Side-chain swaps in a nanobody against pilus assembly protein PilZ

The surface this nanobody covered on the pilus assembly protein PilZ from Mesoaciditogaceae was made mostly of strands. A tyrosine, a methionine and small hydrophobic residues lay among charged side chains, with a polar loop at the edge and a further patch formed by later parts of the chain. Structures and outcomes alike were computed rather than measured, with each swap judged by its predicted interface.

The target sequence, possibly one domain of the protein: MAYFFEEVDINHIKPGLPLKIEVSSTNEFSGGEFKSTVDDIQGDLLKAGMPSLKGRFVPIPIGMMARISAVDQSSVYVFYASVLSNGEENGMTVTTFKLRSTIRRVQRRRFLRFEFIMNGTLKVAGTDQVYDFMTKDISAGGLRILMKANVDPGQIVLVTLDIDENLKLHDQQSQIVRKNDVESSELSEYGLTFLNMTSSFEDRMTRFVFKLELKSRGGKDD

The starting nanobody: QVQLQESGGGLVQAGGSLRLSCAASGTIDSLDKMGWYRQAPGKEREFVATITYFGFIDYADSVKGRFTISRDNAKNTVYLQMNSLKPEDTAVYYCAVLDDVINIVIYWGQGTQVTVSS

Co-folded model of the target and the binder:
């Protein structure tokens, strides 16, 4: 299936990258979201500084599975790995993880959302059904919208929306990924993700979202 | 190509239990997750639960504490144990495979009817 993420090997995870490490709770260990940094990569082994939570180092038990995000300037790398060892190397506390999944790379900016209010239209692919919507927020990779519609998660839709003078969508292929009822309203809230984004489209979306971030910081005085 | 086959639906009295199963044919990437959605008559399809290959689980608030999702990786099968069923749980339940990173639905099942009578 063609999506806007890509599979990469572990050598894309460079020393120095910050890590977010998610571990589920068990009867013997309180899970949570830990922080660390990449120390070294050796084959399918990821050596990291011992994970920390609220400023305290935590030796995550050997054998536990972790969902790990590594972040560089432009990308988030997501994968699963298990704890192989906790120890000390060159005077530093180190946790070694063994890779257990493929690694997916996603543009970092796709996770940042900013308030954005604009009217647009949405057509259900392969049908004559067209709906008017209003946006609530925008990211480089998608929209959260309100509309009165009969559209389900998983459906492919074509979005027409004038985002900015230099960024106009016409029948932009997208997928509905969430639907929530809105209390006291006949409208429903939908999350959608843009499909088949080109590098040029991603760059223009990123620049627009960055403008919104700057405007929201300066616009607090208005 | 993956095909999803749901089973275990049916009619049950309020307070009762049902267990749904969904078997997948073909290979599912370890970074894809399996889960359940449901669609009640006259309502839109809604999220119920997901579980990753590695056992990370998420539930909708409306079912948390009553429903349990589990997965048998050797059988490529996901289960939904539904306890303390209410009439408002009546729906067609759909199995789904999703991307774990951005939550795009890759495959849908055909659905299985669950009816909870008062």
């Amino acid at each position: 299936m063609a999506y806007f993420f890509e599979e990469v090997d572990i050598n894309h995870i460079k020393p120095g990258l910050p890590l977010k490490i998610e571990v589920s709770s068990t009867n013997e260990f309180s899970g949570g979201e830990f922080k660390s940094t990449v120390d070294d990569i050796q084959g399918d082994l990821l050596k990291a500084g011992m994970p920390s939570l609220k400023g305290r180092f935590v030796p995550i038990p050997i054998g536990m599975m972790a969902r790990i995000s590594a972040v560089d300037q432009s990308s988030v790398y997501v994968f699963y790995a298990s704890v192989l060892s906790n120890g000390e190397e060159n005077g530093m506390t180190v946790t070694t993880f063994k890779l257990r999944s493929t690694i997916r790379r996603v543009q970092r900016r796709r996770f940042l959302r900013f308030e954005f209010i604009m009217n647009g239209t949405l057509k259900v692919a392969g049908t004559d059904q067209v709906y008017d919507f209003m946006t609530k927020d925008i990211s480089a990779g998608g929209l959260r919208i309100l509309m009165k519609a009969n559209v389900d998660p998983g459906q492919i839709v074509l979005v027409t929306l004038d985002i900015d003078e230099n960024l106009k969508l016409h029948d932009q292929q997208s997928q509905i990924v969430r639907k929530n009822d809105v209390e006291s309203s006949e409208l429903s809230e939908y999350g959608l993700t843009f499909l088949n984004m080109t590098s040029s489209f991603e760059d223009r979306m990123t620049r627009f979202v960055f403008k919104l971030e700057l405007k929201s910081r300066g616009g607090k005085d208005d | 190509q993956v095909q999803l086959q749901e089973s275990g639906g049916g009619l049950v009295q309020a307070g009762g239990s049902l267990r749904l199963s969904c078997a997948a044919s073909g290979t599912i990437d370890s970074l894809d997750k399996m889960g359940w959605y449901r669609q009640a008559p006259g309502k839109e399809r809604e999220f119920v639960a997901t579980i990753t290959y590695f056992g990370f689980i998420d539930y909708a608030d409306s079912v948390k504490g009553r429903f349990t999702i589990s997965r048998d990786n050797a059988k490529n099968t996901v289960y939904l144990q539904m306890n303390s069923l209410k009439p408002e749980d009546t729906a067609v339940y759909y199995c789904a495979v999703l991307d774990d990173v951005i939550n795009i639905v890759i495959y849908w099942g055909q659905g299985t009817q669950v009816t909870v009578s008062s």

Numbering is sequential along each chain, not by an antibody scheme. Every swap was in the binder, and each variant was built on the best design so far, called the baseline.

1. L31→F changed a CDR1 leucine that lay against target Y80 and the stretch from S101 to R104, with a backbone hydrogen bond to R104. The variant was a better predicted binder and became the baseline. The phenylalanine kept target Y80, S101 and R104 and reached V78, giving up T102, I103 and the hydrogen bond. Elsewhere, binder D32 lost its salt bridge to target R104, and binder V105 left target G154. Fuller coverage of the hydrophobic patch probably outweighed those losses.

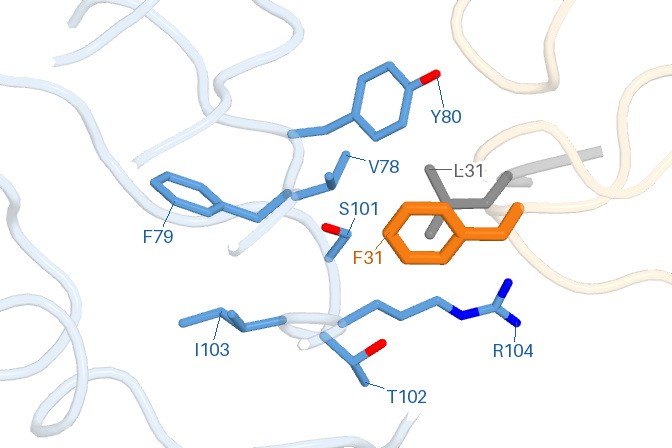
L31→F beside target V78, Y80, S101 and R104, with the old side chain gray, the new one orange and target residues blue. The close-ups each come from a single predicted structure, whose polar contacts are dashed; only those that persist from model to model count as bonds in the text.

2. F56→N replaced a CDR2 ring that spanned target E22, V23, M65, A66, R67 and Y80. Predicted binding was greatly reduced, and the nanobody could not be placed reliably. A small polar amide presumably could not cover such a broad piece of strand surface.

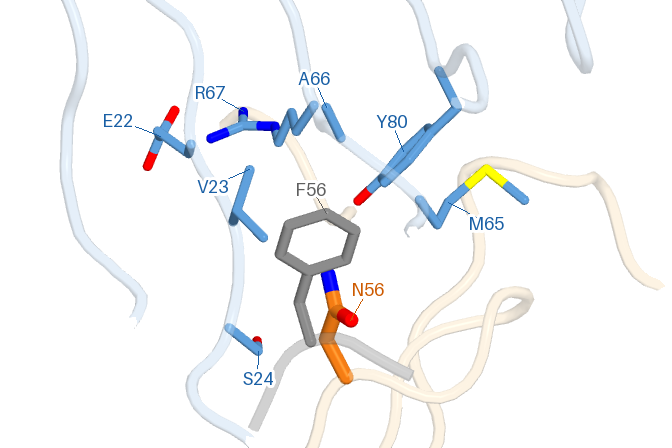
F56→N among target E22, V23, M65, R67 and Y80.

3. V101→E / V105→H altered CDR3, where V101 rested on target V78 and R104 and V105 had no consistent partner. This variant came out far behind in the prediction, with no dependable binding arrangement. Glutamate can pair with arginine, but putting its charge against target V78 may have been costly. The histidine's share could not be separated.

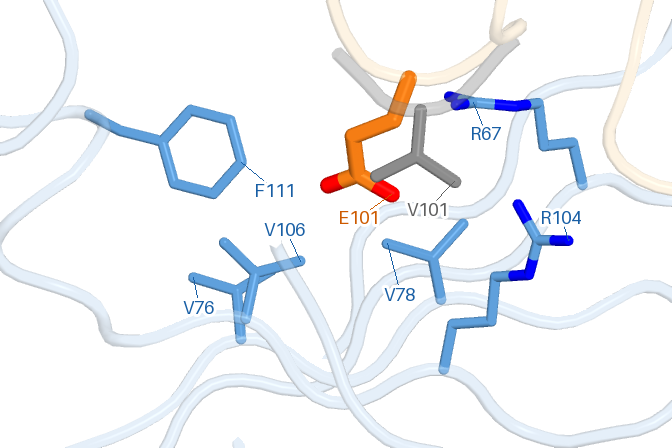
V101→E laid onto the baseline pose, near target V78, R104 and V106.

4. V101→Q / I104→N / V105→Y / I106→L rewrote more of CDR3. Of these residues, only V101 held steady contacts in the baseline, with target V78 and R104. The result was a much poorer predicted binder whose position on the target was uncertain. A second polar replacement at 101 suggested a need for a nonpolar side chain there, although neither had been tested alone.

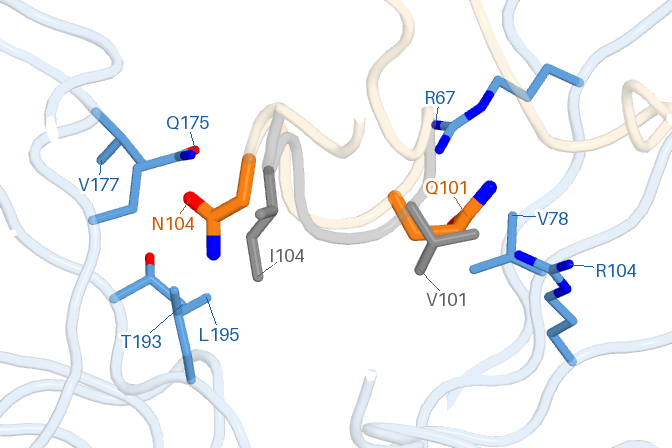
V101→Q / I104→N laid onto the baseline pose, with target V78, R104, Q175, T193 and L195.

5. F56→D / N103→D put acids in CDR2 and CDR3. F56 had covered the strands around target M65, R67 and Y80, while N103 made no lasting contact. Predicted affinity decreased sharply, and no trustworthy pose emerged. Losing the ring was the likelier cause, since a swap at 56 alone had already been very costly. Having target R67 nearby was apparently not enough to make an acid useful.

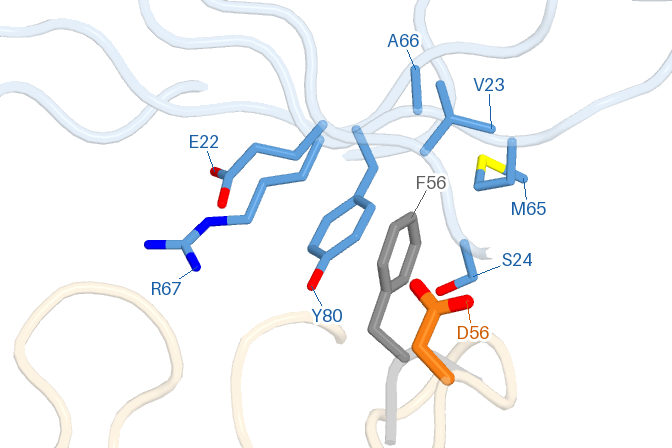
F56→D with target E22, M65, A66, R67 and Y80.

6. F31→M / D100→F changed two residues that shared target Y80. F31 also touched target V78, S101 and R104. D100, in CDR3, leaned on and hydrogen bonded to that tyrosine, and held target R67 through a salt bridge and a backbone hydrogen bond. In the prediction the variant scored far below the baseline, without a reliable pose. Suspicion fell mainly on position 100, because phenylalanine could supply neither the charge nor the side-chain hydrogen bond, whereas methionine kept position 31 hydrophobic.

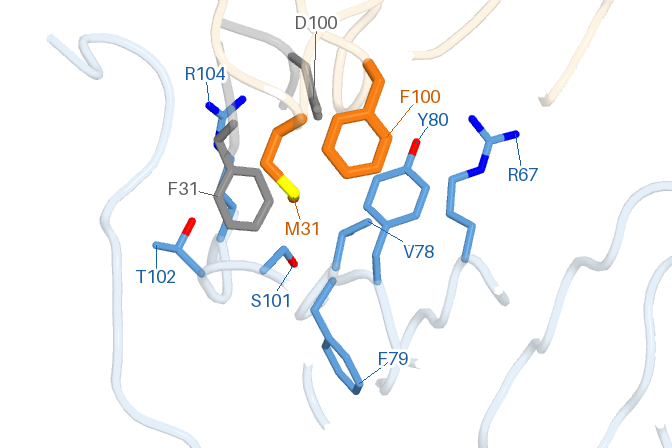
F31→M / D100→F around target R67, V78, Y80 and R104.

7. F56→R put a long, positive side chain in place of the ring lying across target E22, V23, M65 to R67 and Y80. It was a far poorer predicted binder. The arginine formed a salt bridge with target E22 but kept none of the ring's packing. The nanobody shifted, bringing its framework Y37 onto target P153 and breaking the backbone hydrogen bond from its D100 to target R67. An ion pair seemed a poor trade for broad nonpolar contact.

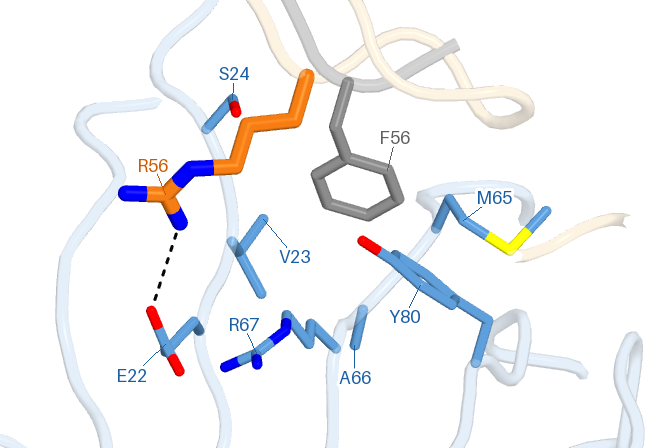
F56→R near target E22, V23, M65 and R67.

8. F54→V / F56→S shrank both CDR2 phenylalanines. F54 had touched target M65, Y80, R100 and S101, next to the strand patch under F56. Predicted binding was reduced. In a shifted pose, V54 settled on target M65, A66, R67 and Y80 and made backbone hydrogen bonds with S24, while binder S56 hydrogen bonded to target E22. Binder S30 and Y53 picked up target Y80 and M65, respectively. The valine thus took over part of the old F56 site, which may explain why the loss was milder than with other swaps at 56.

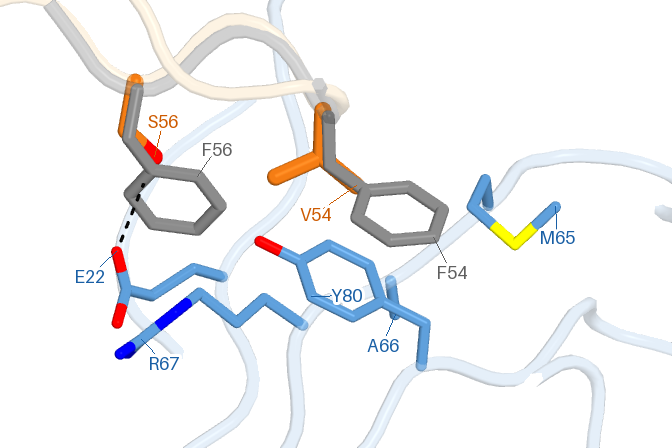
F54→V / F56→S with the old binder laid onto the new pose, beside target E22, M65, R67 and Y80.

9. T52→L / D99→P / D100→Y / I104→T combined one CDR2 swap with three in CDR3. T52 only grazed target Y80, D99 formed a salt bridge with target R104, D100 held target R67 and Y80, and I104 had no steady partner. The variant came out far behind in the prediction. The pose moved, with L52 on target R67, P99 on target F210, Y100 on target Y3, V78 and V106, and T104 on target R207. CDR1 gained contacts too, but binder F54, F56 and V101 lost target M65, R67 and V78, respectively. The new packing probably could not replace the salt bridges, and proline may also have reshaped the loop.

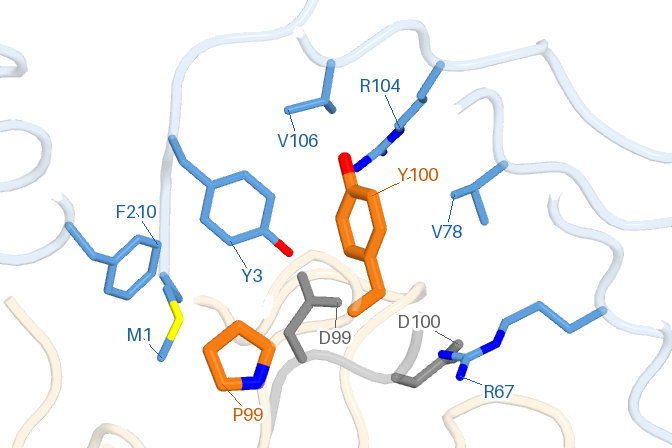
D99→P / D100→Y with the old binder laid onto the new pose, among target Y3, R67, V78, R104 and F210.

10. F54→D exchanged the ring that touched target M65, Y80, R100 and S101 for a short acid. Predicted affinity decreased steeply, and the complex could not be modelled with confidence. This single swap showed that position 54 mattered in its own right. Target M65 and Y80 likely favored a nonpolar cover more than target R100 favored an opposite charge.

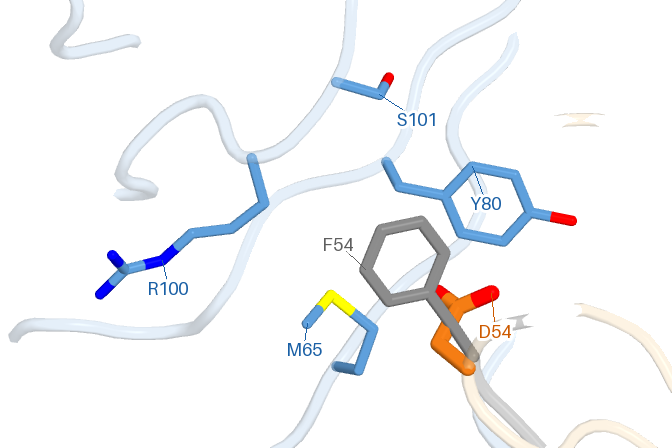
F54→D laid onto the baseline pose, with target M65, Y80, R100 and S101.

11. F54→L / F56→L substituted aliphatic side chains for the rings that shared target M65 and Y80. The pair scored far below the baseline in the prediction. After a shift in pose, L54 touched target M65, A66 and Y80 but no longer R100 or S101. L56 lay on target E22, V23, S24 and R67, adding a backbone hydrogen bond to S24 but leaving M65, A66 and Y80. Binder I104 gained target Q175. Hydrophobicity alone appeared insufficient, and the size or flatness of at least one ring probably counted.

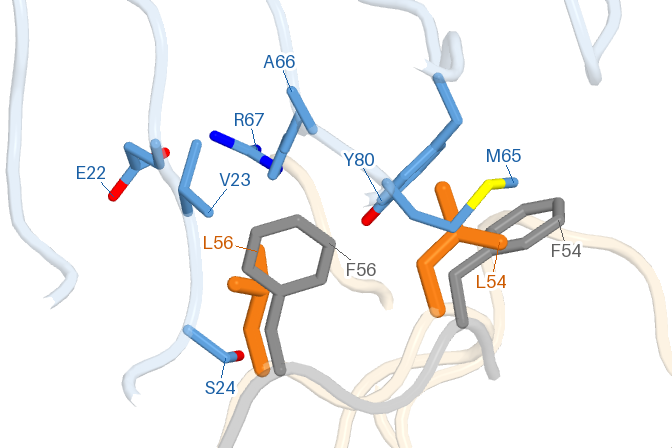
F54→L / F56→L beside target E22, S24, M65, R67 and Y80.

12. S30→R / F54→Y / F56→Q / D99→G involved all three CDRs. S30 brushed target Y80 and S101, the phenylalanines covered the area around target M65 and Y80, and D99 paired with target R104. Predicted binding was strongly reduced. In an altered pose, Y54 retained target M65, Y80 and S101, and Q56 touched target M65, A66 and Y80 while hydrogen bonding to the E22 backbone. Binder F31 gained target F79, but R30 and G99 found no regular partners. The missing ring at 56 and the missing salt bridge were both plausible causes.

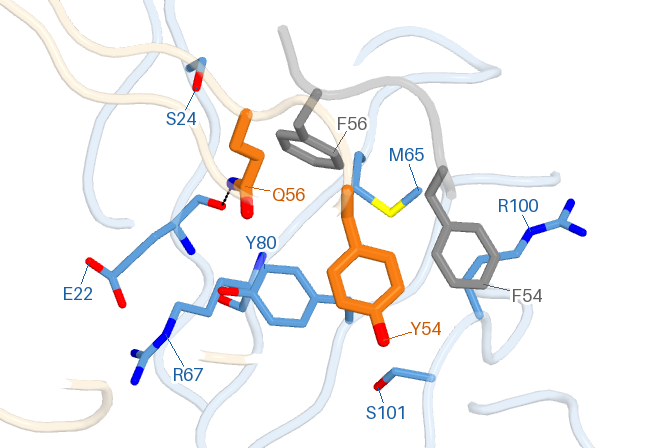
F54→Y / F56→Q with target E22, M65, Y80 and S101.

13. F31→S put a small hydroxyl side chain where the CDR1 ring met target V78, Y80, S101 and R104. This made a much poorer predicted binder. Serine hydrogen bonded to target R104, but the packing was gone. As the nanobody moved, its V101 reached target F111 and its D100 stopped leaning on target Y80. Position 31 seemed to need hydrophobic bulk, perhaps also to keep CDR3 seated.

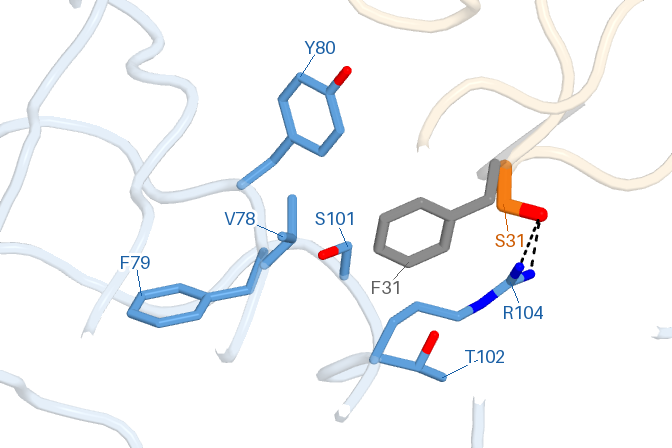
F31→S near target V78, Y80, S101 and R104.

14. D100→M changed only the aspartate that engaged target R67 and Y80. Predicted affinity decreased greatly, leaving no convincing pose. Methionine had no carboxylate to offer the arginine or the tyrosine, which was the likely reason. This also strengthened the case that losing D100 had hurt variants 6 and 9.

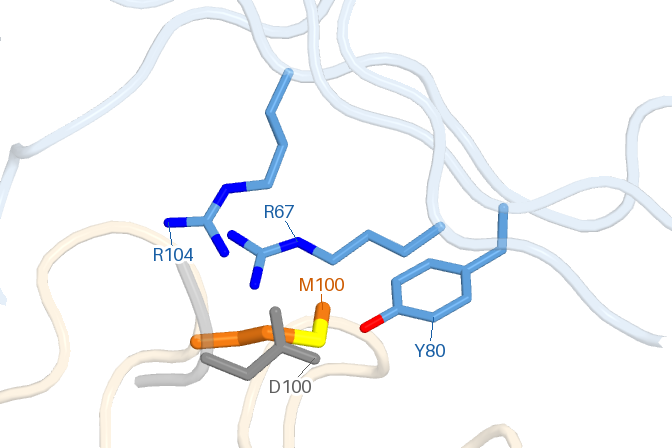
D100→M with target R67, Y80 and R104.

15. F31→M / D32→S changed adjacent CDR1 residues. F31 sat against target V78, Y80, S101 and R104, while D32 had no stable contact. The variant came out ahead in the prediction, and both swaps were carried forward. Methionine kept target V78, Y80 and R104, and S32 found no steady partner. Binder D29 came close to the like-charged target E7. These contacts did not explain the gain, and neither swap could be credited alone. Methionine was at least acceptable here, again pointing to D100→F as the problem in variant 6.

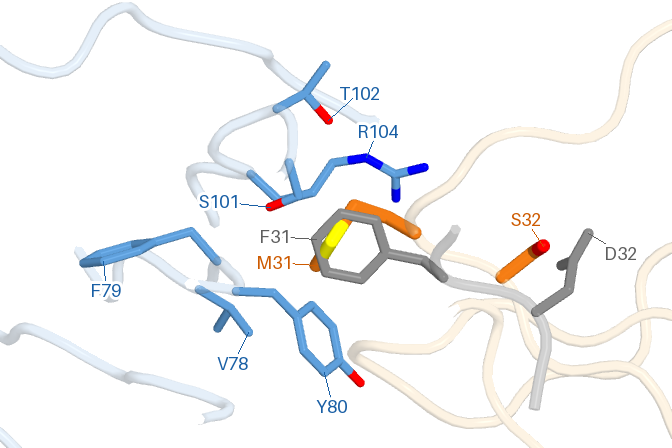
F31→M / D32→S beside target V78, Y80, S101 and R104.

16. I28→L / S30→D / D58→K / L98→I changed two residues in CDR1 and one each in CDR2 and CDR3, none in steady contact with the target. Predicted binding was improved, and this became the baseline. D30 lay against target S101 and T102, hydrogen bonding to both the side chain and the backbone of T102. Binder D29 was no longer close to target E7, and binder M31 lost target R104. A short carboxylate suits a loop offering hydroxyl and amide groups, so D30 was a plausible contributor, though the other swaps may have helped indirectly.

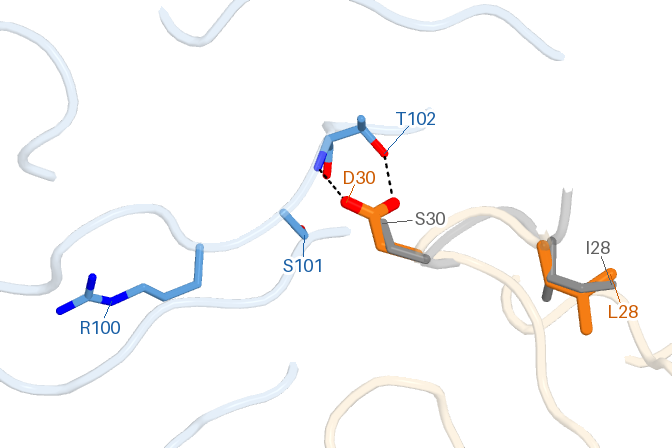
I28→L / S30→D next to target R100, S101 and T102.

17. D29→E / F54→Y / F56→N / N103→T again spanned the three CDRs. D29 had no regular partner, F54 and F56 still covered the surface around target M65 and Y80, and N103 skimmed target Q175 and V177. The variant scored far below the baseline in the prediction and had no reliable placement. F56→N had been very damaging alone and could well have accounted for this, so little could be learned about the other swaps.

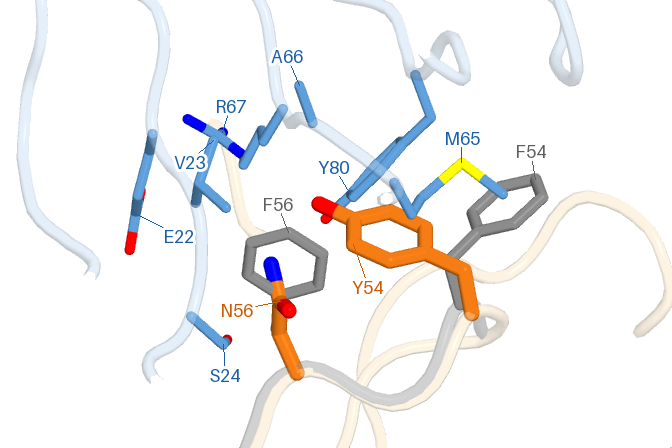
F54→Y / F56→N laid onto the baseline pose, with target E22, M65, R67 and Y80.

The best design was variant 16, a far better predicted binder than the start, with a confidently modelled interface. Relative to the start it carried I28→L / S30→D / L31→M / D32→S / D58→K / L98→I.

Its sequence: QVQLQESGGGLVQAGGSLRLSCAASGTLDDMSKMGWYRQAPGKEREFVATITYFGFIKYADSVKGRFTISRDNAKNTVYLQMNSLKPEDTAVYYCAVIDDVINIVIYWGQGTQVTVSS

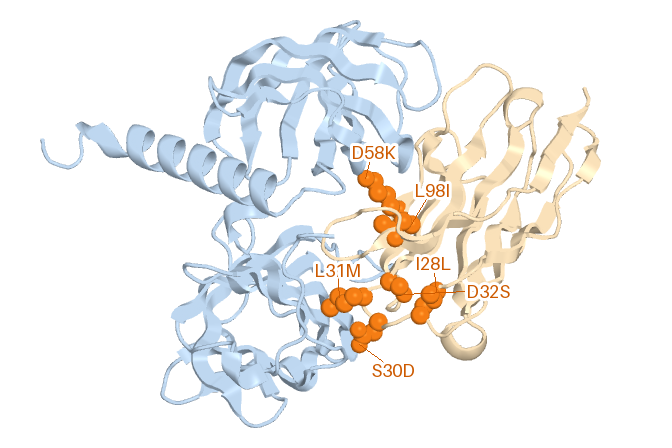
The whole final complex, with the target pale blue, the binder pale orange and side chains that differ from the start as orange spheres.

The predictions favored a binder that surrounded target Y80 with hydrophobic side chains and met the nearby arginines with acids. In CDR2 that meant phenylalanine at both 54 and 56. In CDR3 it meant D100 against target R67 and Y80 and, on the weaker evidence of combined swaps, D99 against target R104 and a nonpolar V101 on target V78. CDR1 offered the most room for gain, with a large hydrophobic residue such as phenylalanine or methionine at 31, and probably an aspartate at 30 for target T102. Binder I104, V105 and framework residues covered the further patch around target G154, Q175 and L195, but their preferences were never isolated.

The predictions disfavored small, polar or charged replacements for the CDR2 rings, leucines in place of both, serine at 31 and loss of the acid at 100. At 31 and 56, a new hydrogen bond or salt bridge never made up for the lost packing.